A binder at this site on a ribonuclease PIN domain-containing protein from Candidatus Thorarchaeota had to cover a largely nonpolar helix face while accommodating the acidic and basic side chains around it. Burying the former is generally favorable, but shielding a charge from water without giving it a partner is costly. All structures and outcomes described here were predicted by computation, and none was tested by experiment.

Target sequence: MPRIYILDTGVLVSTWTDKKVESLFVTTPNIIDEVRNRLSRFRAETLFLLEKMEERTPREDDVRRVESASTSSGDRSELSQNDIEIIALALTISGESSDVTLVSTDFAVLNTASHLGLKILDPNKKFGQEITWVMKCPACNYKSKAPTRETECPVCGTEMRRSPLKKRKIR

Starting minibinder, 77 residues: NPRRMSRRERERERRLRREWRELLRQIAELLKEDPDEPEYIEMILRVQAIMTLEETVRWLRRLLVELRREAAARRAQ

The predicted pose of the binder on its target:
């Protein structure tokens, strides 16, 4: 029963996997397609051929759960579809196995995954707080009470910016 | 690499990549029974990061011979 690591593009283009080869690595086909560097593609293909890496597609229900969670955390605008899919894959595989960790250097990916209760790992050790983002108007100090996709201030029409509403320290 | 490869260079690379894949498949099978599998995988990854494809294929051929010899010795016990 190996430990399973779910990998995004940033981790795949790094050498992070070199010291973790006793584990199973899993990613999506779309993430593999993003890897363009020749050496990184050879590394990934080697791991596939040695049966240390698998490609999987997440369950549709898990994709919808990630979309909802990222809206609730205020991260949705920062996540690509491929980001949504890799977080959803971590949910899918966590339902099948007990030792699953999502590995990413992308703050929005880690933040959304944290809100979902997933085990996460930042190779750079920079992610330390889970945040709930709201919108604040820089001109009139209006601040939304909850995450919103609205970009214009309802008071003055100025383009709003993300502001932290809640922070939770991780560990 | 900024330079386009010639037709012969592309054909050679395709042959090398085919052999590379075949060598790794055979190595993977032998490593299923080898207690040192993680160490071999780390070594393969390191070799590939340092060497050209041709050098890597030559190295993998030698590794495969050694792994076969070790597997045969284990069966003889």
């Amino acid at each position: 029963m190996p430990r399973i690591y779910i990998l995004d593009t940033g981790v795949l283009v790094s050498t992070w996997t070199d010291k973790k080869v006793e584990s199973l690595f899993v990613t999506t086909p779309n993430i593999i397609d993003e890897v363009r560097n020749r050496l990184s593609r050879f590394r990934a293909e080697t791991l596939f051929l040695l049966e240390k890496m698998e490609e999987r597609t997440p369950r549709e229900d898990d994709v919808r759960r990630v979309e909802s969670a990222s809206t609730s955390s205020g991260d949705r605008s920062e996540l690509s579809q491929n980001d949504i899919e890799i977080i959803a894959l971590a949910l899918t595989i966590s339902g099948e196995s007990s030792d699953v960790t999502l590995v990413s250097t992308d703050f929005a990916v880690l933040n959304t995954a944290s809100h979902l209760g997933l085990k996460i790992l930042d190779p750079n050790k920079k992610f330390g707080q889970e945040i709930t983002w709201v919108m604040k108007c820089p001109a009139c100090n209006y601040k939304s009470k909850a995450p919103t996709r609205e970009t214009e201030c309802p008071v003055c029409g100025t383009e709003m910016r993300r502001s932290p509403l809640k922070k939770r320290k991780i560990r | 690499n900024p330079r386009r490869m010639s037709r012969r260079e592309r054909e050679r690379e395709r042959r090398l990549r085919r052999e590379w894949r075949e060598l790794l498949r055979q190595i993977a099978e032998l490593l299923k029974e080898d207690p040192d599998e993680p160490e071999y995988i780390e070594m393969i990854l390191r070799v590939q990061a340092i060497m050209t494809l041709e050098e890597t294929v030559r190295w993998l051929r030698r590794l495969l011979v050694e792994l076969r010899r070790e597997a045969a010795a284990r069966r003889a016990q």

In the starting design, the binder's first helix laid Trp20, Leu24 and Ala28 across the target's Phe42, Thr46, Leu49 and Leu50, while its Arg17 and Arg21 paired with target Glu45. From the second helix, Ile41 met target Val21, Leu50 and Lys52, and Gln48 hydrogen-bonded to target Thr46. Each trial mutated the parent, meaning the best design up to that point.

Trial 1 combined R21Y and L45I. Binder Arg21 had formed a salt bridge with target Glu45 and leaned on target Leu49, while binder Leu45 had rested against target Thr46. The variant ranked far lower than the parent and had no reliable bound pose. Losing the charge pair was a plausible cause, although isoleucine, which branches nearer the backbone than leucine, might also have fitted poorly.

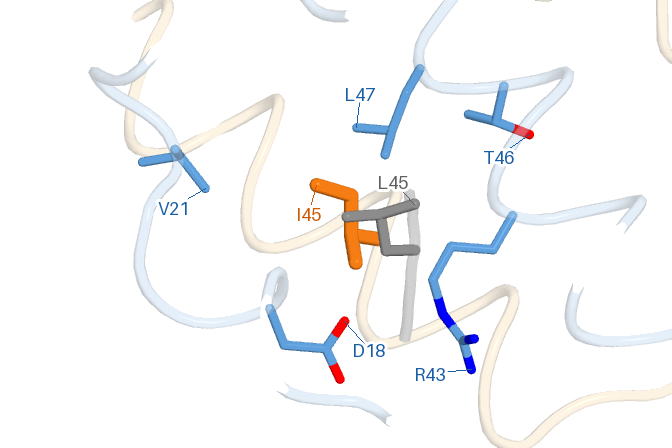
L45I is shown near target Asp18, Arg43 and Thr46, with the old side chain gray, the new one orange and target residues blue. The close-ups each come from a single predicted structure, whose polar contacts are dashed; the text counts only contacts that most of the models share.

Trial 2 made I27M and I44L. Binder Ile27 had no persistent contact with the target, and binder Ile44 only grazed target Thr46 and Leu50. The pair was predicted to boost binding, and this design became the parent. Leu44 now sat against target Thr46, whereas Met27 still lacked a steady partner. Elsewhere, binder Pro38 and Glu42 gained contact with target Glu22 and Asp18, respectively, while binder Arg17 came near the like-charged target Arg41 and binder Lys32 lost its salt bridge to target Glu51. Leucine's shape may have seated the second helix better, and both new residues favor helices, but their effects were not separated.

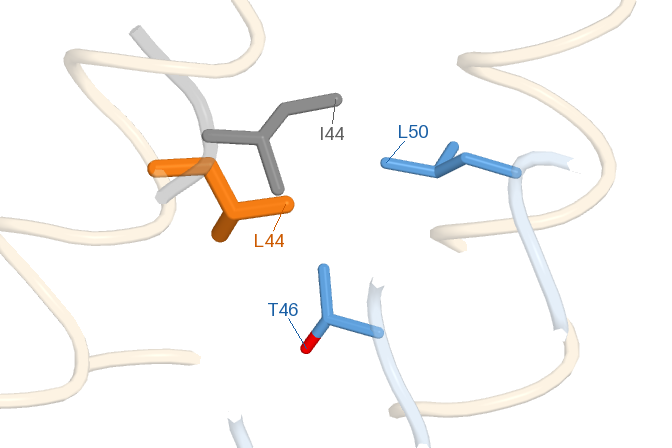
I44L is shown beside target Thr46 and Leu50.

Trial 3 paired R21Y with E42D. In the parent, binder Arg21 engaged target Glu45 and Leu49, and binder Glu42 touched target Asp18 and formed a salt bridge with target Lys19. The mutations were predicted to diminish binding greatly, so the parent was kept. No dependable pose emerged. Tyrosine could not supply arginine's charge, and the shorter aspartate may have fallen short of the lysine.

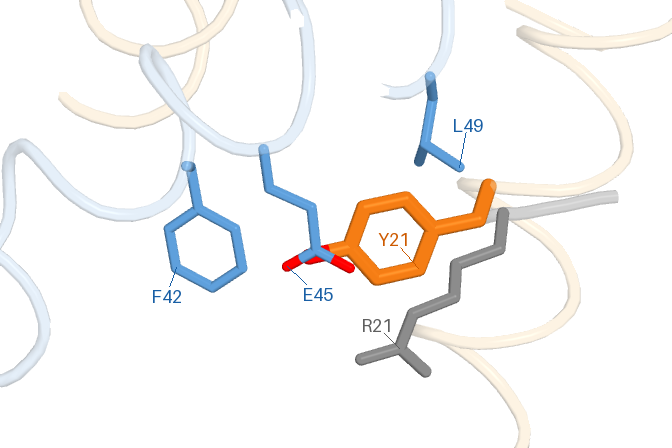
R21Y is laid onto the parent's pose near target Phe42, Glu45 and Leu49.

In trial 4, E42K reversed the binder charge facing target Lys19, and Q48S shortened the side chain that hydrogen-bonded to target Thr46. This design ranked far lower and could not be placed on the target with confidence. Repulsion between the lysines was one possible reason, and serine's inability to span glutamine's distance was another.

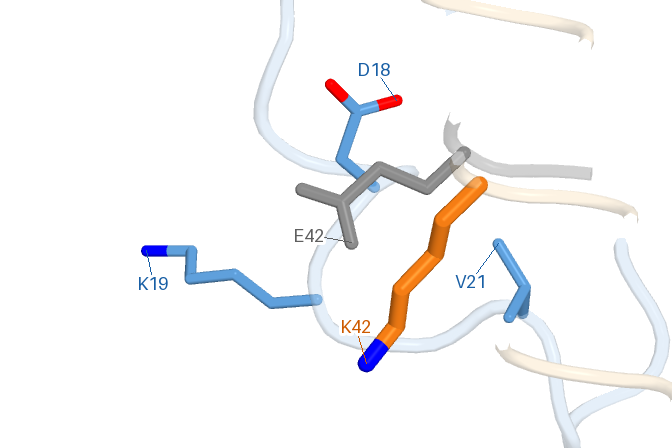
E42K appears with target Asp18, Lys19 and Val21.

Trial 5 introduced R17Q and W20K on the first helix. Binder Arg17 had been close to target Arg41, and binder Trp20 had covered target Phe42, Glu45 and Leu49. Predicted binding was sharply diminished, and the bound arrangement was uncertain. Any relief from removing a like charge was probably outweighed by exchanging a broad aromatic ring for a narrow, charged chain.

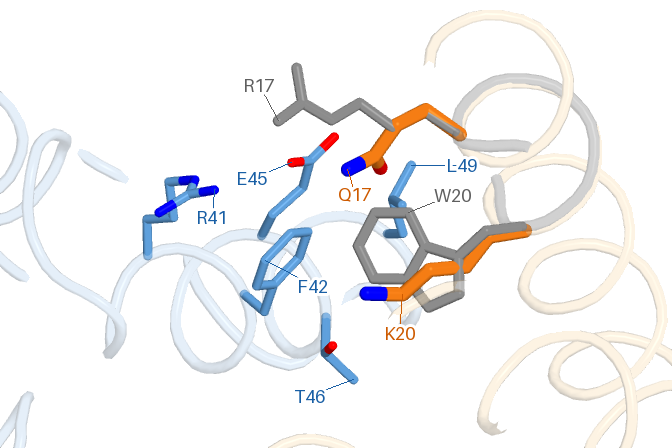
W20K and R17Q are overlaid on the parent's pose by target Arg41, Phe42, Glu45 and Leu49.

W20I and E42R came together in trial 6, replacing the binder's tryptophan over target Phe42, Glu45 and Leu49 and its glutamate beside target Asp18 and Lys19. The result ranked far below the parent, with no trustworthy contacts to inspect. Isoleucine remained nonpolar but may have covered too little of the helix face. The share owed to the charge reversal could not be judged from this pair.

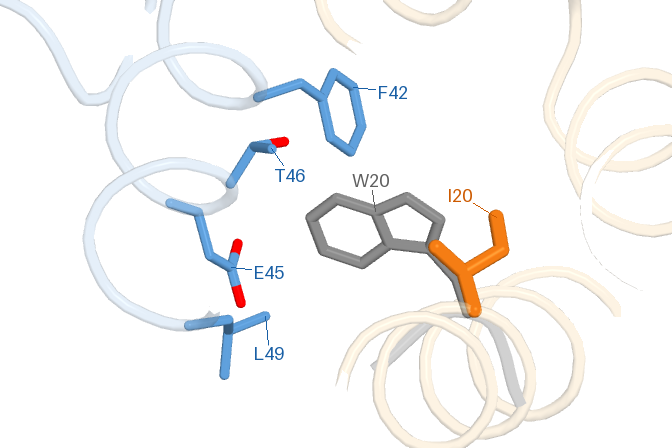
W20I is placed on the parent's pose among target Phe42, Glu45, Thr46 and Leu49.

Trial 7 made E42D and R46V, both near target Lys19. Binder Glu42 had paired with that lysine, while binder Arg46 had held a like charge close to it. The variant ranked far lower, and its pose was unresolved. Removing a repulsion would not explain this, but aspartate and valine both suit helices less well than the residues they replaced and may have loosened the second helix.

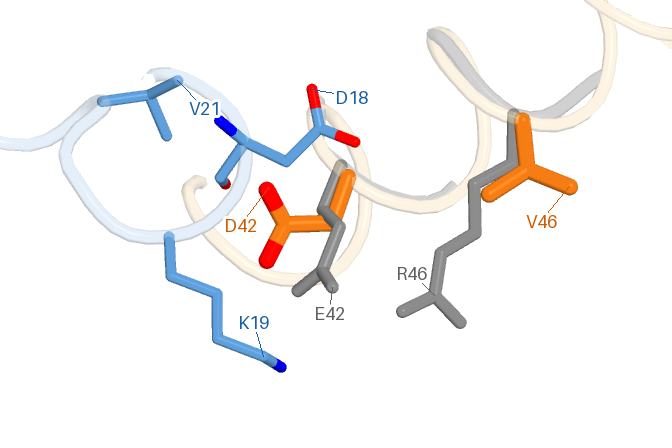
E42D and R46V are superimposed on the parent's pose near target Asp18, Lys19 and Val21.

Trial 8 joined R21N to A28L. Binder Arg21 had reached target Glu45 and Leu49, and the small binder Ala28 had been tucked against target Leu50. Together the mutations were predicted to diminish binding severely. No convincing complex was obtained. Asparagine lacked arginine's charge and length, while leucine may have crowded a space suited to a methyl group.

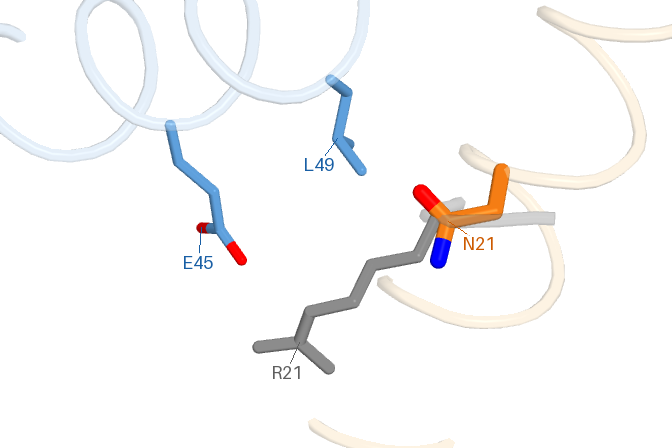
R21N is drawn with target Glu45 and Leu49.

In trial 9, W20K changed the binder residue spanning target Phe42, Glu45 and Leu49, and E42H changed the one adjoining target Asp18 and Lys19. The design ranked far lower and found no well-defined placement. As in trial 5, loss of the aromatic cover was a likely contributor, though a mostly neutral histidine would also have given up the salt bridge.

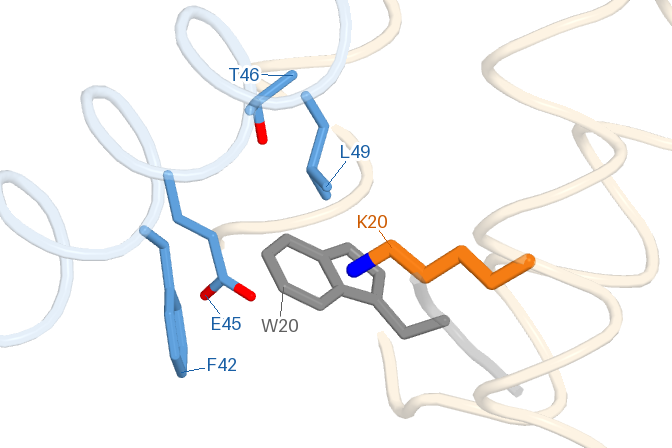
W20K is seen against target Phe42, Glu45, Thr46 and Leu49.

Trial 10 combined P38L with E42K. Binder Pro38, early in the second helix, had touched target Glu22, and binder Glu42 had met target Asp18 and Lys19. Binding was predicted to be much diminished, and the new contacts could not be assigned. Proline may have helped define the start of the helix, or lysine may have been a poor match here, a possibility shared with trial 4.

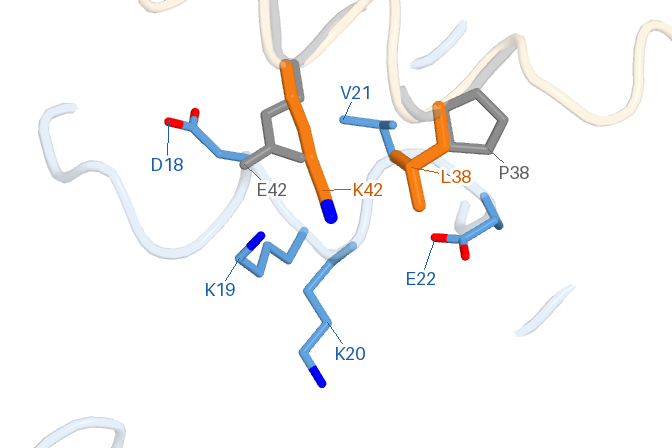
E42K and P38L are laid onto the parent's pose along the target stretch from Asp18 to Glu22.

Trial 11 brought in R21V and E37F. Binder Arg21 and Glu37 had formed salt bridges with target Glu45 and Lys52, respectively. This variant ranked far beneath the parent, without a credible pose. Nonpolar replacements probably left those target charges less well compensated, although either mutation could have dominated.

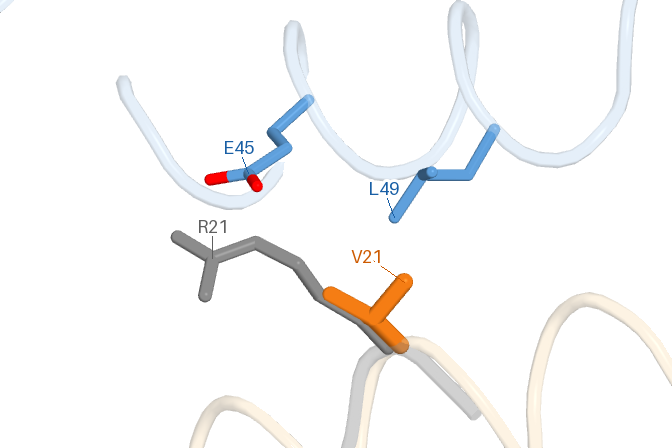
R21V is overlaid on the parent's pose next to target Glu45 and Leu49.

Trial 12 applied E42I and R46T to the binder's glutamate that paired with target Lys19 and its arginine that lay near the same lysine. The combination was predicted to diminish binding greatly and left the docking uncertain. Besides removing the salt bridge, it put beta-branched residues on successive turns, which may have destabilized the helix.

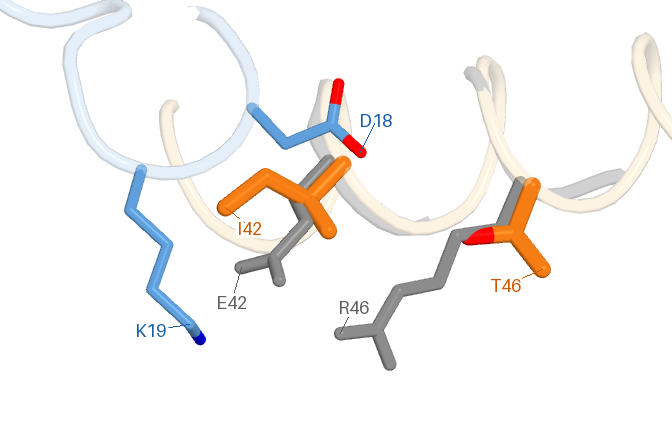
E42I and R46T are placed on the parent's pose beside target Asp18 and Lys19.

In trial 13, E37F and E42R replaced the binder glutamates paired with target Lys52 and Lys19, respectively. The design ranked far lower, and no reliable interface was modelled. Withdrawing both acids from these lysines may have been costly, and phenylalanine offered no substitute for a charge pair.

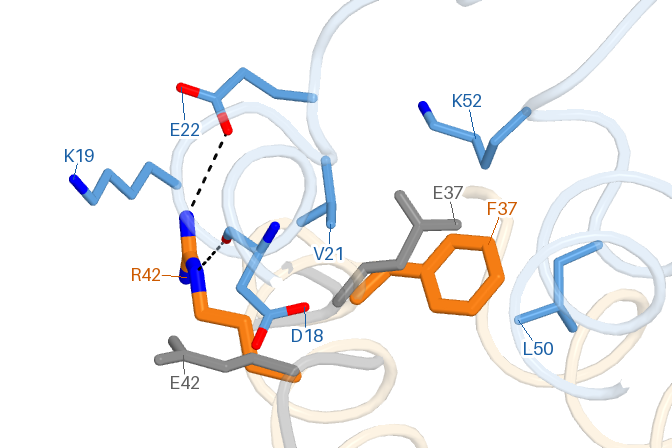
E42R and E37F are shown with target Asp18, Lys19, Val21, Glu22, Leu50 and Lys52.

Trial 14 made A28I and L45K. Binder Ala28 had met target Leu50, and binder Leu45 had nestled among target Asp18, Arg43 and Thr46. Predicted binding was heavily diminished, with no secure pose. Isoleucine may have been too bulky for alanine's place, and lysine may have carried a partly buried charge too near the target's arginine.

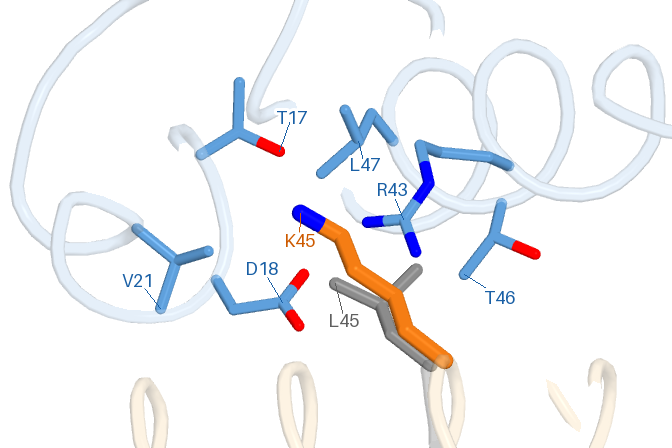
L45K is superimposed on the parent's pose amid target Asp18, Val21, Arg43 and Thr46.

Trial 15 combined E42R with A49E. Binder Glu42 had touched target Asp18 and paired with target Lys19, whereas binder Ala49 had made no lasting target contact. The variant ranked far higher and became the parent. Arg42 lay against target Val21 and formed a salt bridge with target Glu22. Binder Arg25 and Met27 gained contact with target Leu49 and Leu50, respectively, and the like-charge approaches of binder Arg17 to target Arg41 and binder Arg46 to target Lys19 disappeared.

Arginine's new partners may have helped the binder settle more favorably. Yet E42R had also been present in trials 6 and 13, so either its companions there masked a benefit or it depended on A49E. Binder Glu49 sat near the similarly charged target Asp18, a contact that did not explain the gain. Neither mutation could be credited alone.

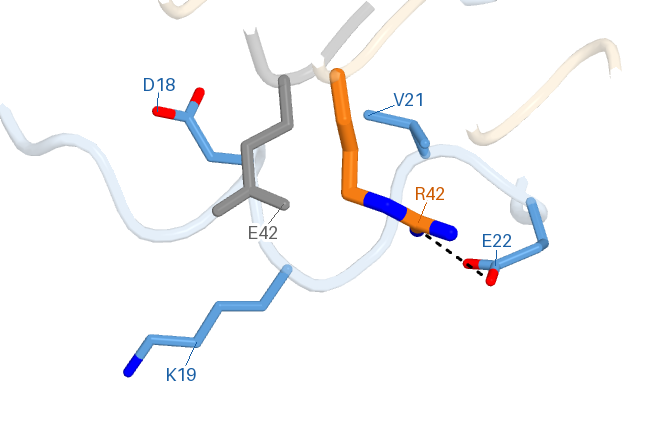
E42R appears among target Asp18, Lys19, Val21 and Glu22.

Trial 16 introduced W20F and P38D. In the new parent, binder Trp20 covered target Phe42, Glu45, Thr46 and Leu49, and binder Pro38 touched target Glu22. The pair was predicted to diminish binding greatly and was not kept. With no dependable pose, the cause remained open: the smaller ring may have covered too little surface, or aspartate may have repelled target Glu22.

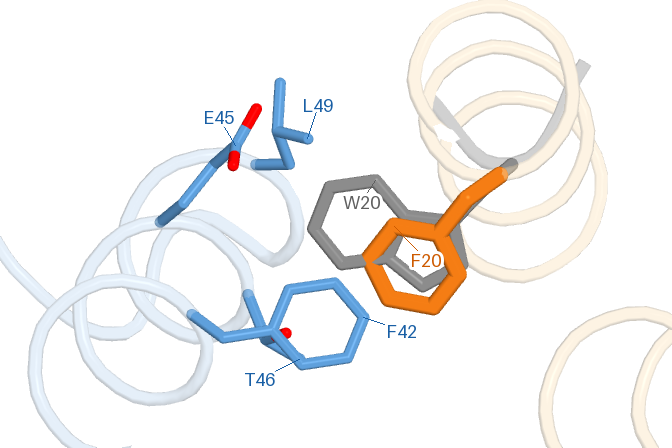
W20F is drawn beside target Phe42, Glu45, Thr46 and Leu49.

The best design overall came from trial 15. It carried I27M, I44L, E42R and A49E, ranked far higher than the start, and had a confidently predicted interface.

Final sequence: NPRRMSRRERERERRLRREWRELLRQMAELLKEDPDEPEYIRMLLRVQEIMTLEETVRWLRRLLVELRREAAARRAQ

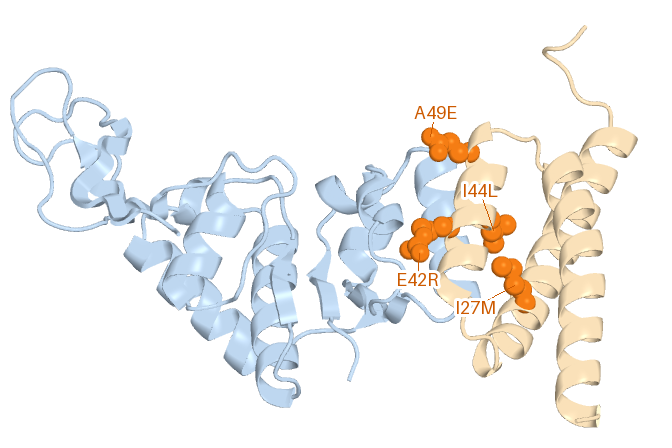
The whole final complex is shown with the target pale blue, the binder pale orange and the side chains that differ from the start as orange spheres.

The predictions favored a binder that covered the target's Phe42, Thr46, Leu49 and Leu50 with closely fitted nonpolar side chains. On the binder, that meant a large aromatic at Trp20, a small residue at Ala28, and hydrophobic chains at Leu24, Met27, Ile41, Leu44, Leu45 and Leu53, with Gln48 long enough to hydrogen-bond to target Thr46. Around that core, they favored long side chains of complementary charge: binder Arg17 and Arg21 for target Glu45, binder Lys32 for target Glu51, binder Glu37 for target Lys52, and binder Arg42, accompanied by Glu49, for target Glu22. Several of these positions were never varied, so their roles rested on modelled contacts alone.

The predictions disfavored every variant that replaced binder Trp20, Arg21, Glu37, Pro38, Leu45 or Gln48, enlarged Ala28, or put a beta-branched residue at position 46. Because mutations always came in pairs, these cautions were provisional, and they were best supported at binder Trp20 and Arg21, where several different replacements pointed toward keeping the broad ring and the long positive side chain.